# Nanobody replacements against a bacterial DUF2750 domain-containing protein

Target sequence: MGQSSAQYHQFFIEIKKSEKIWTLRDEGGFPSPISVSGNRVMPFWSSKRRVQSIIKNVNTYSLFKSYEISYQDFIDRWLPGLKNDHFLVGINWTGSKVTGYDLEPEEVLKHLNNLIF

Starting nanobody (VHH): QVQLVETGGGLVQPGGSLRLSCTASGFTFDTYNMNWVRQAPGKGLEWLSGIWAFDGETSYADSVKGRFTISRDNAKNTLYLQMNSLQPDDTAVYFCARSPFGQLGKDLGNLVYWGQGTQVTVSS

Modelled complex:
């Protein structure tokens, strides 16, 4: 089982159960790096511990602060806003290069709607 | 279509106060960070202040910190700038602008949606 695949699956399970999502922010906003394919991607994590590990271990993000989002706000306000501005959603990015799966906002919503638990 | 309309500009004496308003339409106002920017005669654009959508935190340029106060009323889709202790150097056209999702407009190159502006003149 690959590390990225495990983190990907845990994202959906954990946010559905905890009803919380985390990202990180500095004085300029939430990060939205451009992927090699030219897409802007905003990263999200399914636990505060995951975000704090990124802040601690990745120099690019060392001056950011964790930012908690309620599940309801994520669904009702964040995913629609990301779709409107053509962002992808970064899923539990990990490692020193801060990599992982990136999904369309609609794909994230479809995954969440398909989880009954 | 996104529309931003500033009002409240005018002539005021040094030391005076004005309150600018910006009425927004064509988008979900409460999900976007909003900004005030000004352009003095013959000068470039200067970002003044921004207000975050989700937590209402505010940020100010050093040139206006302590004198200007940004606020928003999400129920009225309106952004405000209270300007106190105005001086001749504050004479400018004042613009309201919408940030891209999740961004504050301190980097002016990111701002796509702007109002038409309102003139503020501070003169004795």
């Amino acid at each position: 089982m690959g590390q990225s695949s495990a983190q990907y699956h845990q994202f959906f399970i954990e946010i559905k159960k905890s009803e919380k999502i985390w990202t990180l922010r500095d004085e300029g906003g939430f990060p939205s790096p451009i992927s090699v394919s030219g897409n802007r991607v905003m990263p999200f994590w399914s636990s505060k511990r995951r975000v704090q590990s990124i802040i601690k271990n990745v120099n690019t993000y060392s001056l950011f602060k964790s930012y908690e989002i309620s599940y309801q706000d994520f669904i009702d306000r964040w995913l629609p806003g990301l779709k409107n501005d053509h962002f992808l959603v970064g899923i539990n990015w990990t490692g020193s290069k801060v990599t992982g799966y990136d999904l369309e906002p609609e794909e994230v919503l479809k995954h969440l709607n398909n989880l009954i638990f | 279509q996104v529309q931003l309309v500033e009002t409240g500009g005018g002539l005021v004496q040094p030391g005076g106060s004005l309150r600018l308003s910006c009425t927004a339409s064509g988008f979900t106002f409460d999900t976007y960070n909003m900004n005030w920017v000004r352009q003095a005669p013959g000068k470039g654009l200067e970002w003044l202040s921004g207000i975050w959508a989700f937590d209402g935190e505010t940020s100010y340029a050093d040139s206006v910190k302590g004198r200007f106060t940004i606020s928003r009323d999400n129920a009225k889709n309106t952004l405000y700038l209270q300007m106190n202790s105005l001086q001749p150097d504050d004479t400018a056209v004042y613009f309201c602008a919408r940030s891209p999702f999740g961004q504050l407009g301190k980097d002016l190159g990111n701002l796509v949606y702007w109002g038409q502006g309102t003139q503020v003149t501070v003169s004795s």

The site on this DUF2750 protein had two main parts. One was strand residue R25 and the loop after it, D26 to S32. The other was a helical surface including R77, W78, G81, L82, N84 and D85. The nanobody's CDR1 lay against the helical surface, while CDR2 and CDR3 reached both parts. Residues are numbered sequentially along each chain, not by an antibody scheme.

All structures and binding effects here were computed, not measured. Each step made a replacement in the working design, meaning the best design up to that point, and was compared with it.

## G102F

Scoring G102F suggested far poorer binding to the target, and glycine stayed. In CDR3, G102 had formed a backbone-to-backbone hydrogen bond with target F30. With phenylalanine there, the nanobody could not be placed reliably. This close approach of the chains may leave no room for a ring, or may need a backbone shape that glycine adopts more easily.

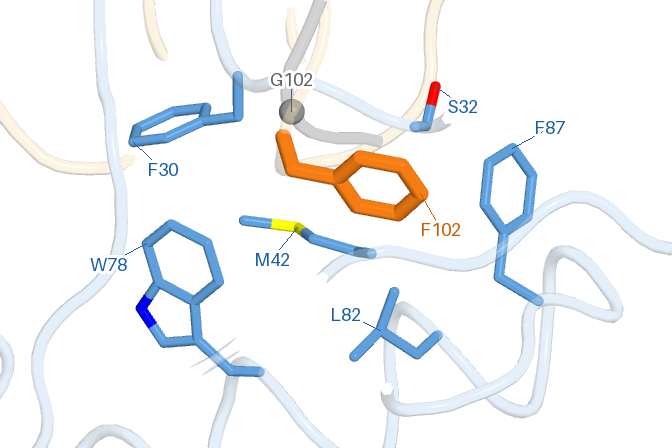
G102F near target F30, M42 and W78, with the old side chain in gray, the new one in orange and target residues in blue. Only one of the repeated predictions is pictured each time, with dashes for its possible hydrogen bonds; the text counts only contacts that most of the models share.

## F101A

What F101A produced was much weaker predicted binding, so it was dropped. F101 in CDR3 had rested against target M42, W78, G81, L82 and D85, with its backbone hydrogen-bonded to D85. The alanine variant gave no dependable model of the complex. A methyl group probably could not fill the largely hydrophobic patch that the ring had covered.

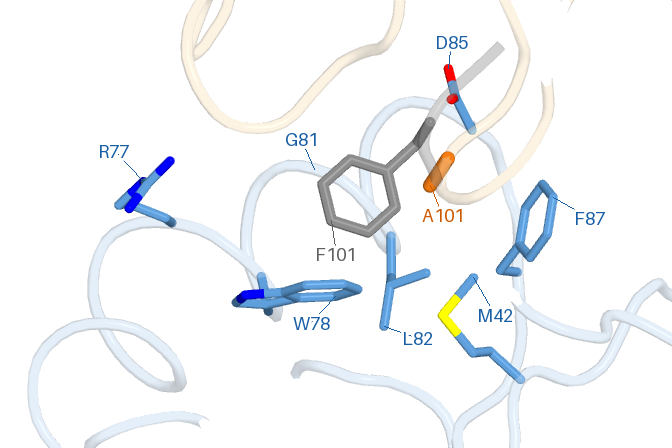
F101A with target M42, W78, G81, L82 and D85.

## L104V

This step examined L104V, which diminished predicted binding and was not kept. Both residues at this CDR3 position made a backbone hydrogen bond to the backbone of target G28, and valine also packed against that glycine. The contacts therefore did not explain the loss, although valine's branching close to the backbone may have suited the loop less well.

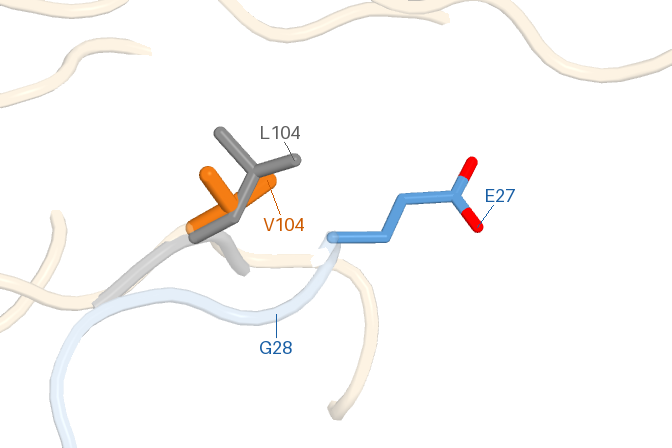
L104V beside target E27 and G28.

## F101S

Computed affinity following F101S turned out far lower, and phenylalanine remained. The ring's contacts around target M42, W78 and L82 gave way to a complex with no trustworthy arrangement. Serine is small and polar, so, like alanine, it presumably lacked the nonpolar bulk that this surface favored.

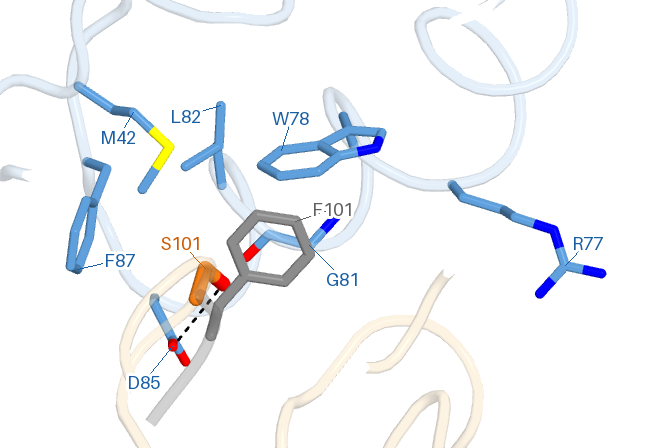
F101S with target M42, W78, L82 and F87.

## W52F

What W52F did to modelled binding was strengthen it greatly, and it entered the working design. Tryptophan at this CDR2 position had packed against target R25, G29 and F30, and phenylalanine touched the same residues. The gain thus came without a new partner. The smaller ring may have fitted more comfortably against the target loop while still offering a flat aromatic face.

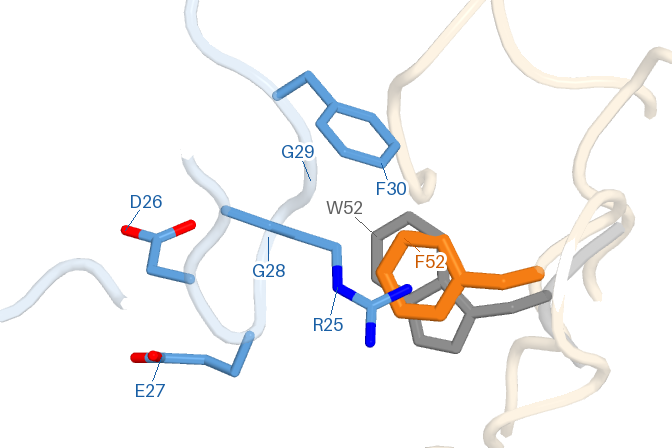
W52F alongside the target stretch from R25 to F30.

## D55I

The model suggested that D55I left affinity much lower than before, so aspartate was retained. D55 in CDR2 had formed a salt bridge with target R25 and touched target Y67. Isoleucine packed against target R25, F30 and Y67 but could not pair with the arginine's charge. Nanobody F52 also lost its contacts with target R25 and F30 and gained one with G28. The added nonpolar contact apparently could not offset the missing salt bridge and the disturbed packing nearby.

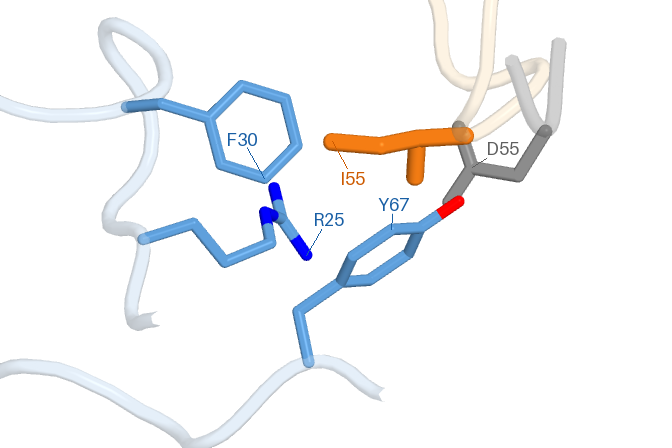
D55I with target R25, F30 and Y67.

## F101H

Scoring F101H pointed to far poorer binding, and it was set aside. Phenylalanine had covered target M42 and the helical surface, whereas the histidine variant's position on the target was uncertain. Histidine is aromatic, but smaller and more polar. Together with the alanine and serine results, this suggested that the patch favored a large hydrophobic side chain, and that a ring alone was insufficient.

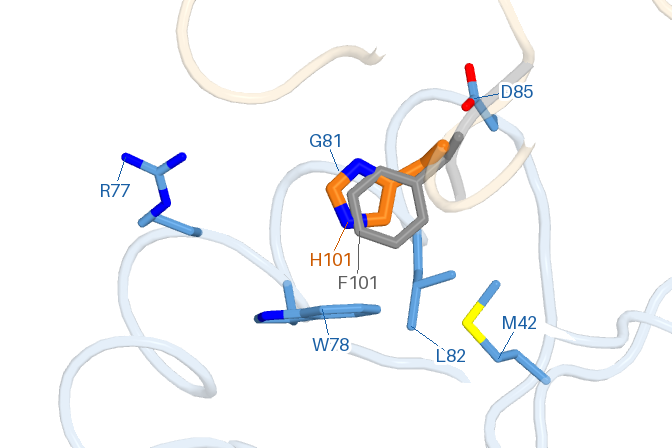
F101H with target M42, W78, G81 and L82.

## K106E

K106E produced weaker predicted binding and was not carried forward. K106 in CDR3 had only grazed target E27 and G28, and glutamate kept just a marginal contact with G28. Since little direct contact was lost, charge was the likelier cause: the replacement put an acidic side chain near a target loop that already carried D26 and E27.

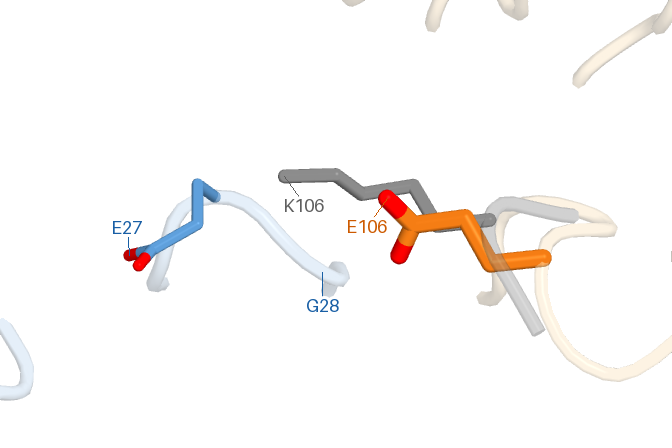
K106E near target E27 and G28.

## P100I

Next examined was P100I, which enhanced computed binding and joined W52F in the working design. Proline at this CDR3 position had made only glancing contact with target D85, while isoleucine packed against target R40. An arginine's carbon chain can support a nonpolar neighbor, which may account for the gain. Removing proline's constraint on the backbone next to nanobody F101 could also have helped.

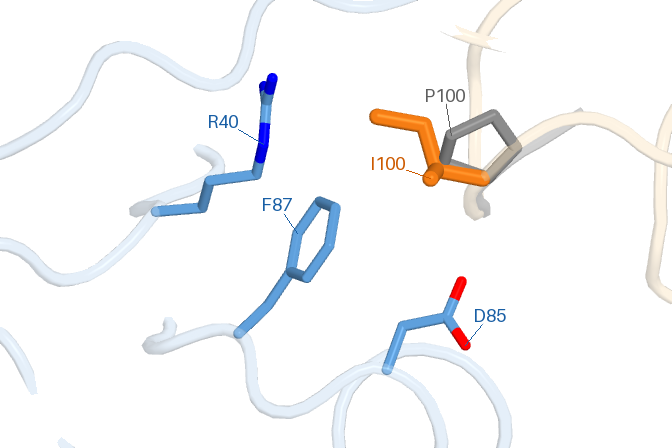
P100I with target R40, D85 and F87.

## K106R

Predicted affinity following K106R turned out about the same, so lysine stayed. In the working design, K106 had no consistent contact with the target, whereas arginine formed a salt bridge with target E27. An ion pair at the edge of an interface may gain little over contact with water. Taken with K106E, this suggested that avoiding a negative charge here mattered more than making a bridge.

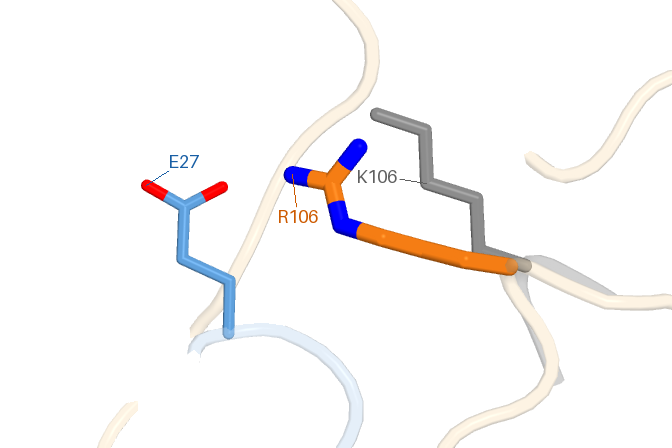
K106R and target E27.

## T31F

What T31F did to modelled binding was leave it essentially as it was, and the replacement was not adopted. T31 in CDR1 had leaned on target R77. Phenylalanine kept that contact and extended to target P80. The position seemed to have room for a large side chain without rewarding the extra surface covered.

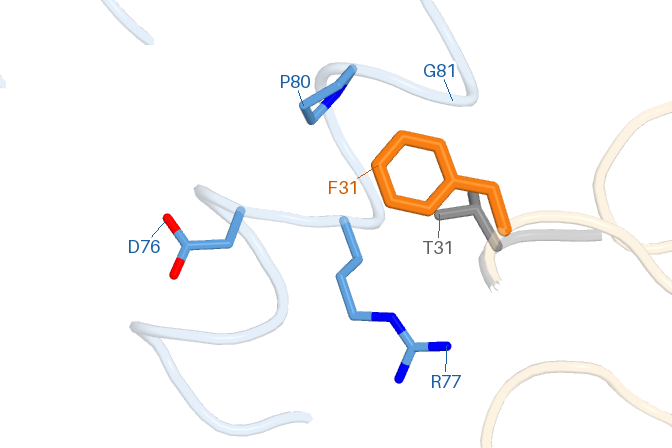
T31F with target D76, R77, P80 and G81.

## A53E

The model suggested that A53E left affinity far lower than before, and alanine was kept. A53 in CDR2 had lightly brushed target R77, and glutamate formed a salt bridge with it. That seemingly favorable contact did not explain the result. One possibility was that fitting a longer, charged group between nanobody F52 and F54 cost more, in crowding or lost hydration, than the bridge returned.

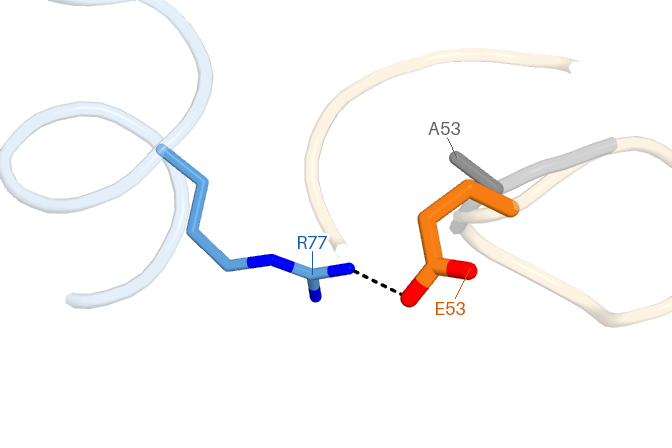
A53E and target R77.

## Y32F

Scoring Y32F suggested better binding to the target, and it was added to make the working design W52F+P100I+Y32F. Y32 in CDR1 had hydrogen-bonded to target N84 and D85 and packed against D85. Phenylalanine, lacking the hydroxyl, gave up those bonds and settled against N84. The bonds may have been worth less than the cost of stripping water from the polar groups involved.

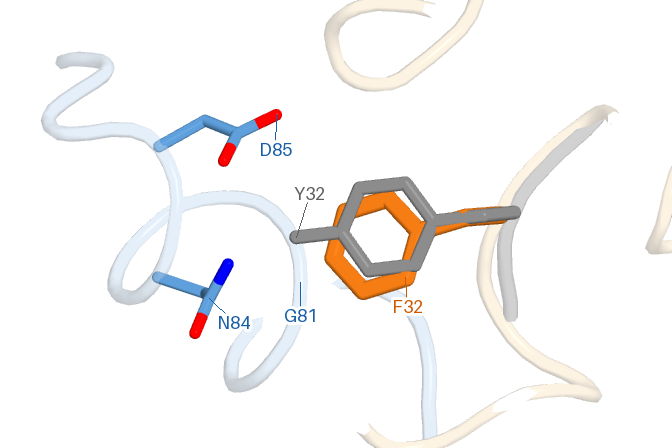
Y32F with target G81, N84 and D85.

## L104F

What L104F produced was much weaker computed binding, so leucine again remained. The main-chain hydrogen bond to target G28 was present before and after, leaving no clear cause in the contacts. As both the smaller valine and the larger phenylalanine fared worse, leucine's particular shape may have helped support the CDR3 loop.

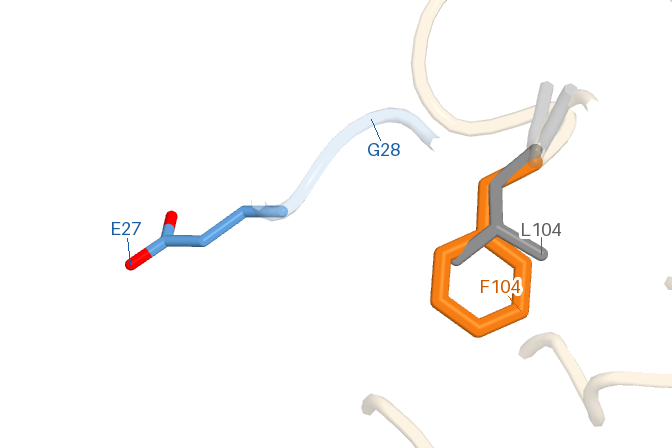
L104F beside target E27 and G28.

## R98G

When R98G was examined, predicted binding was sharply diminished, and arginine was retained. R98, at the base of CDR3, had formed a salt bridge with target D85, while glycine made no lasting contact. Across the interface, nanobody F52 traded its contact with target F30 for one with G28. The lost charge pair was a likely cause, perhaps compounded by a looser loop and a shift in how the nanobody sat.

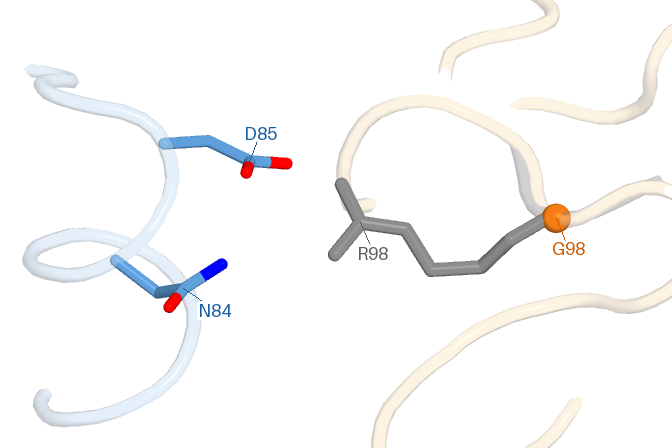
R98G with target N84 and D85.

## Q103L

Modelled affinity following Q103L turned out roughly unchanged, and the working design kept glutamine. Q103 in CDR3 had hydrogen-bonded to the backbone of target F30, whereas leucine lay against target G29. Either the new packing made up for the hydrogen bond, or neither interaction contributed much.

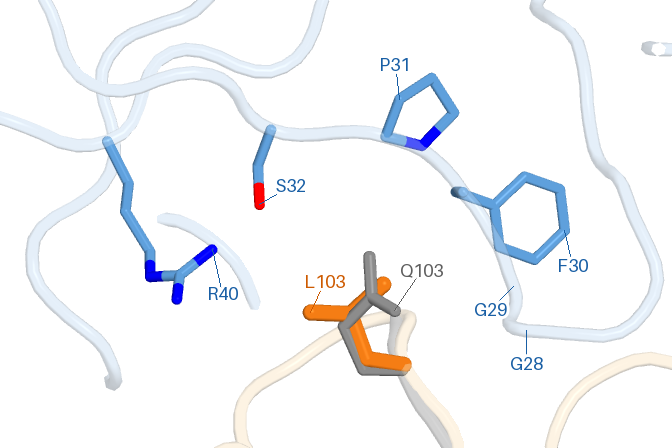
Q103L with the target loop from G28 to S32 and target R40.

## Y32F+W52F+P100I

The best design overall carried Y32F+W52F+P100I. It was predicted to bind far better than the starting nanobody, and its interface was modelled with confidence.

Final sequence: QVQLVETGGGLVQPGGSLRLSCTASGFTFDTFNMNWVRQAPGKGLEWLSGIFAFDGETSYADSVKGRFTISRDNAKNTLYLQMNSLQPDDTAVYFCARSIFGQLGKDLGNLVYWGQGTQVTVSS

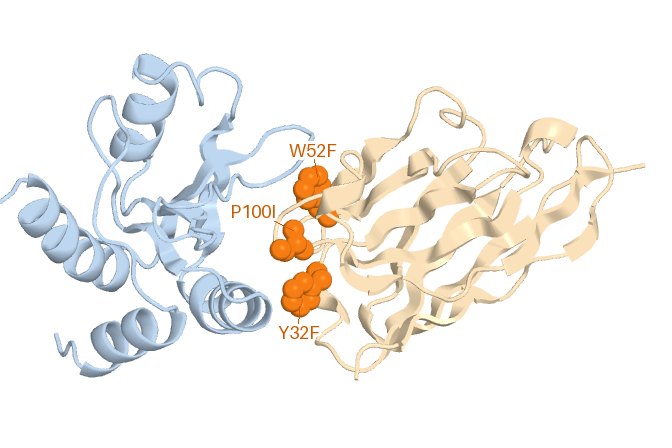
The whole final complex, with the target in pale blue, the nanobody in pale orange and the side chains of Y32F+W52F+P100I as orange spheres.

## What the predictions favored

On the helical side of the site, the predictions favored a large hydrophobic ring at nanobody position 101. In the final complex, F101 contacted target M42, W78, G81, L82, D85 and F87. Beside it, isoleucine was preferred to proline at 100, where it reached target R40, D85 and F87. Phenylalanine was preferred to tyrosine at 32, against target N84.

Along the target loop, they favored phenylalanine over tryptophan at nanobody position 52. They also favored keeping G102 and L104, whose backbones paired with those of target F30 and G28. Two charge pairs appeared to anchor the interface: nanobody D55 with target R25, and nanobody R98 with target D85. Nanobody D30 and F54 also contacted target R77, but their contributions were not tested.

The nanobody changes to avoid were small or polar residues at 101, bulk at 102, valine or phenylalanine at 104, loss of the charge at 55 or 98, and glutamate at 53 or 106. T31F, Q103L and K106R were tolerated without clear benefit. An added salt bridge or extra contact did not by itself improve predicted binding. The gains came from modest replacements with nonpolar side chains, made while the existing anchors stayed in place.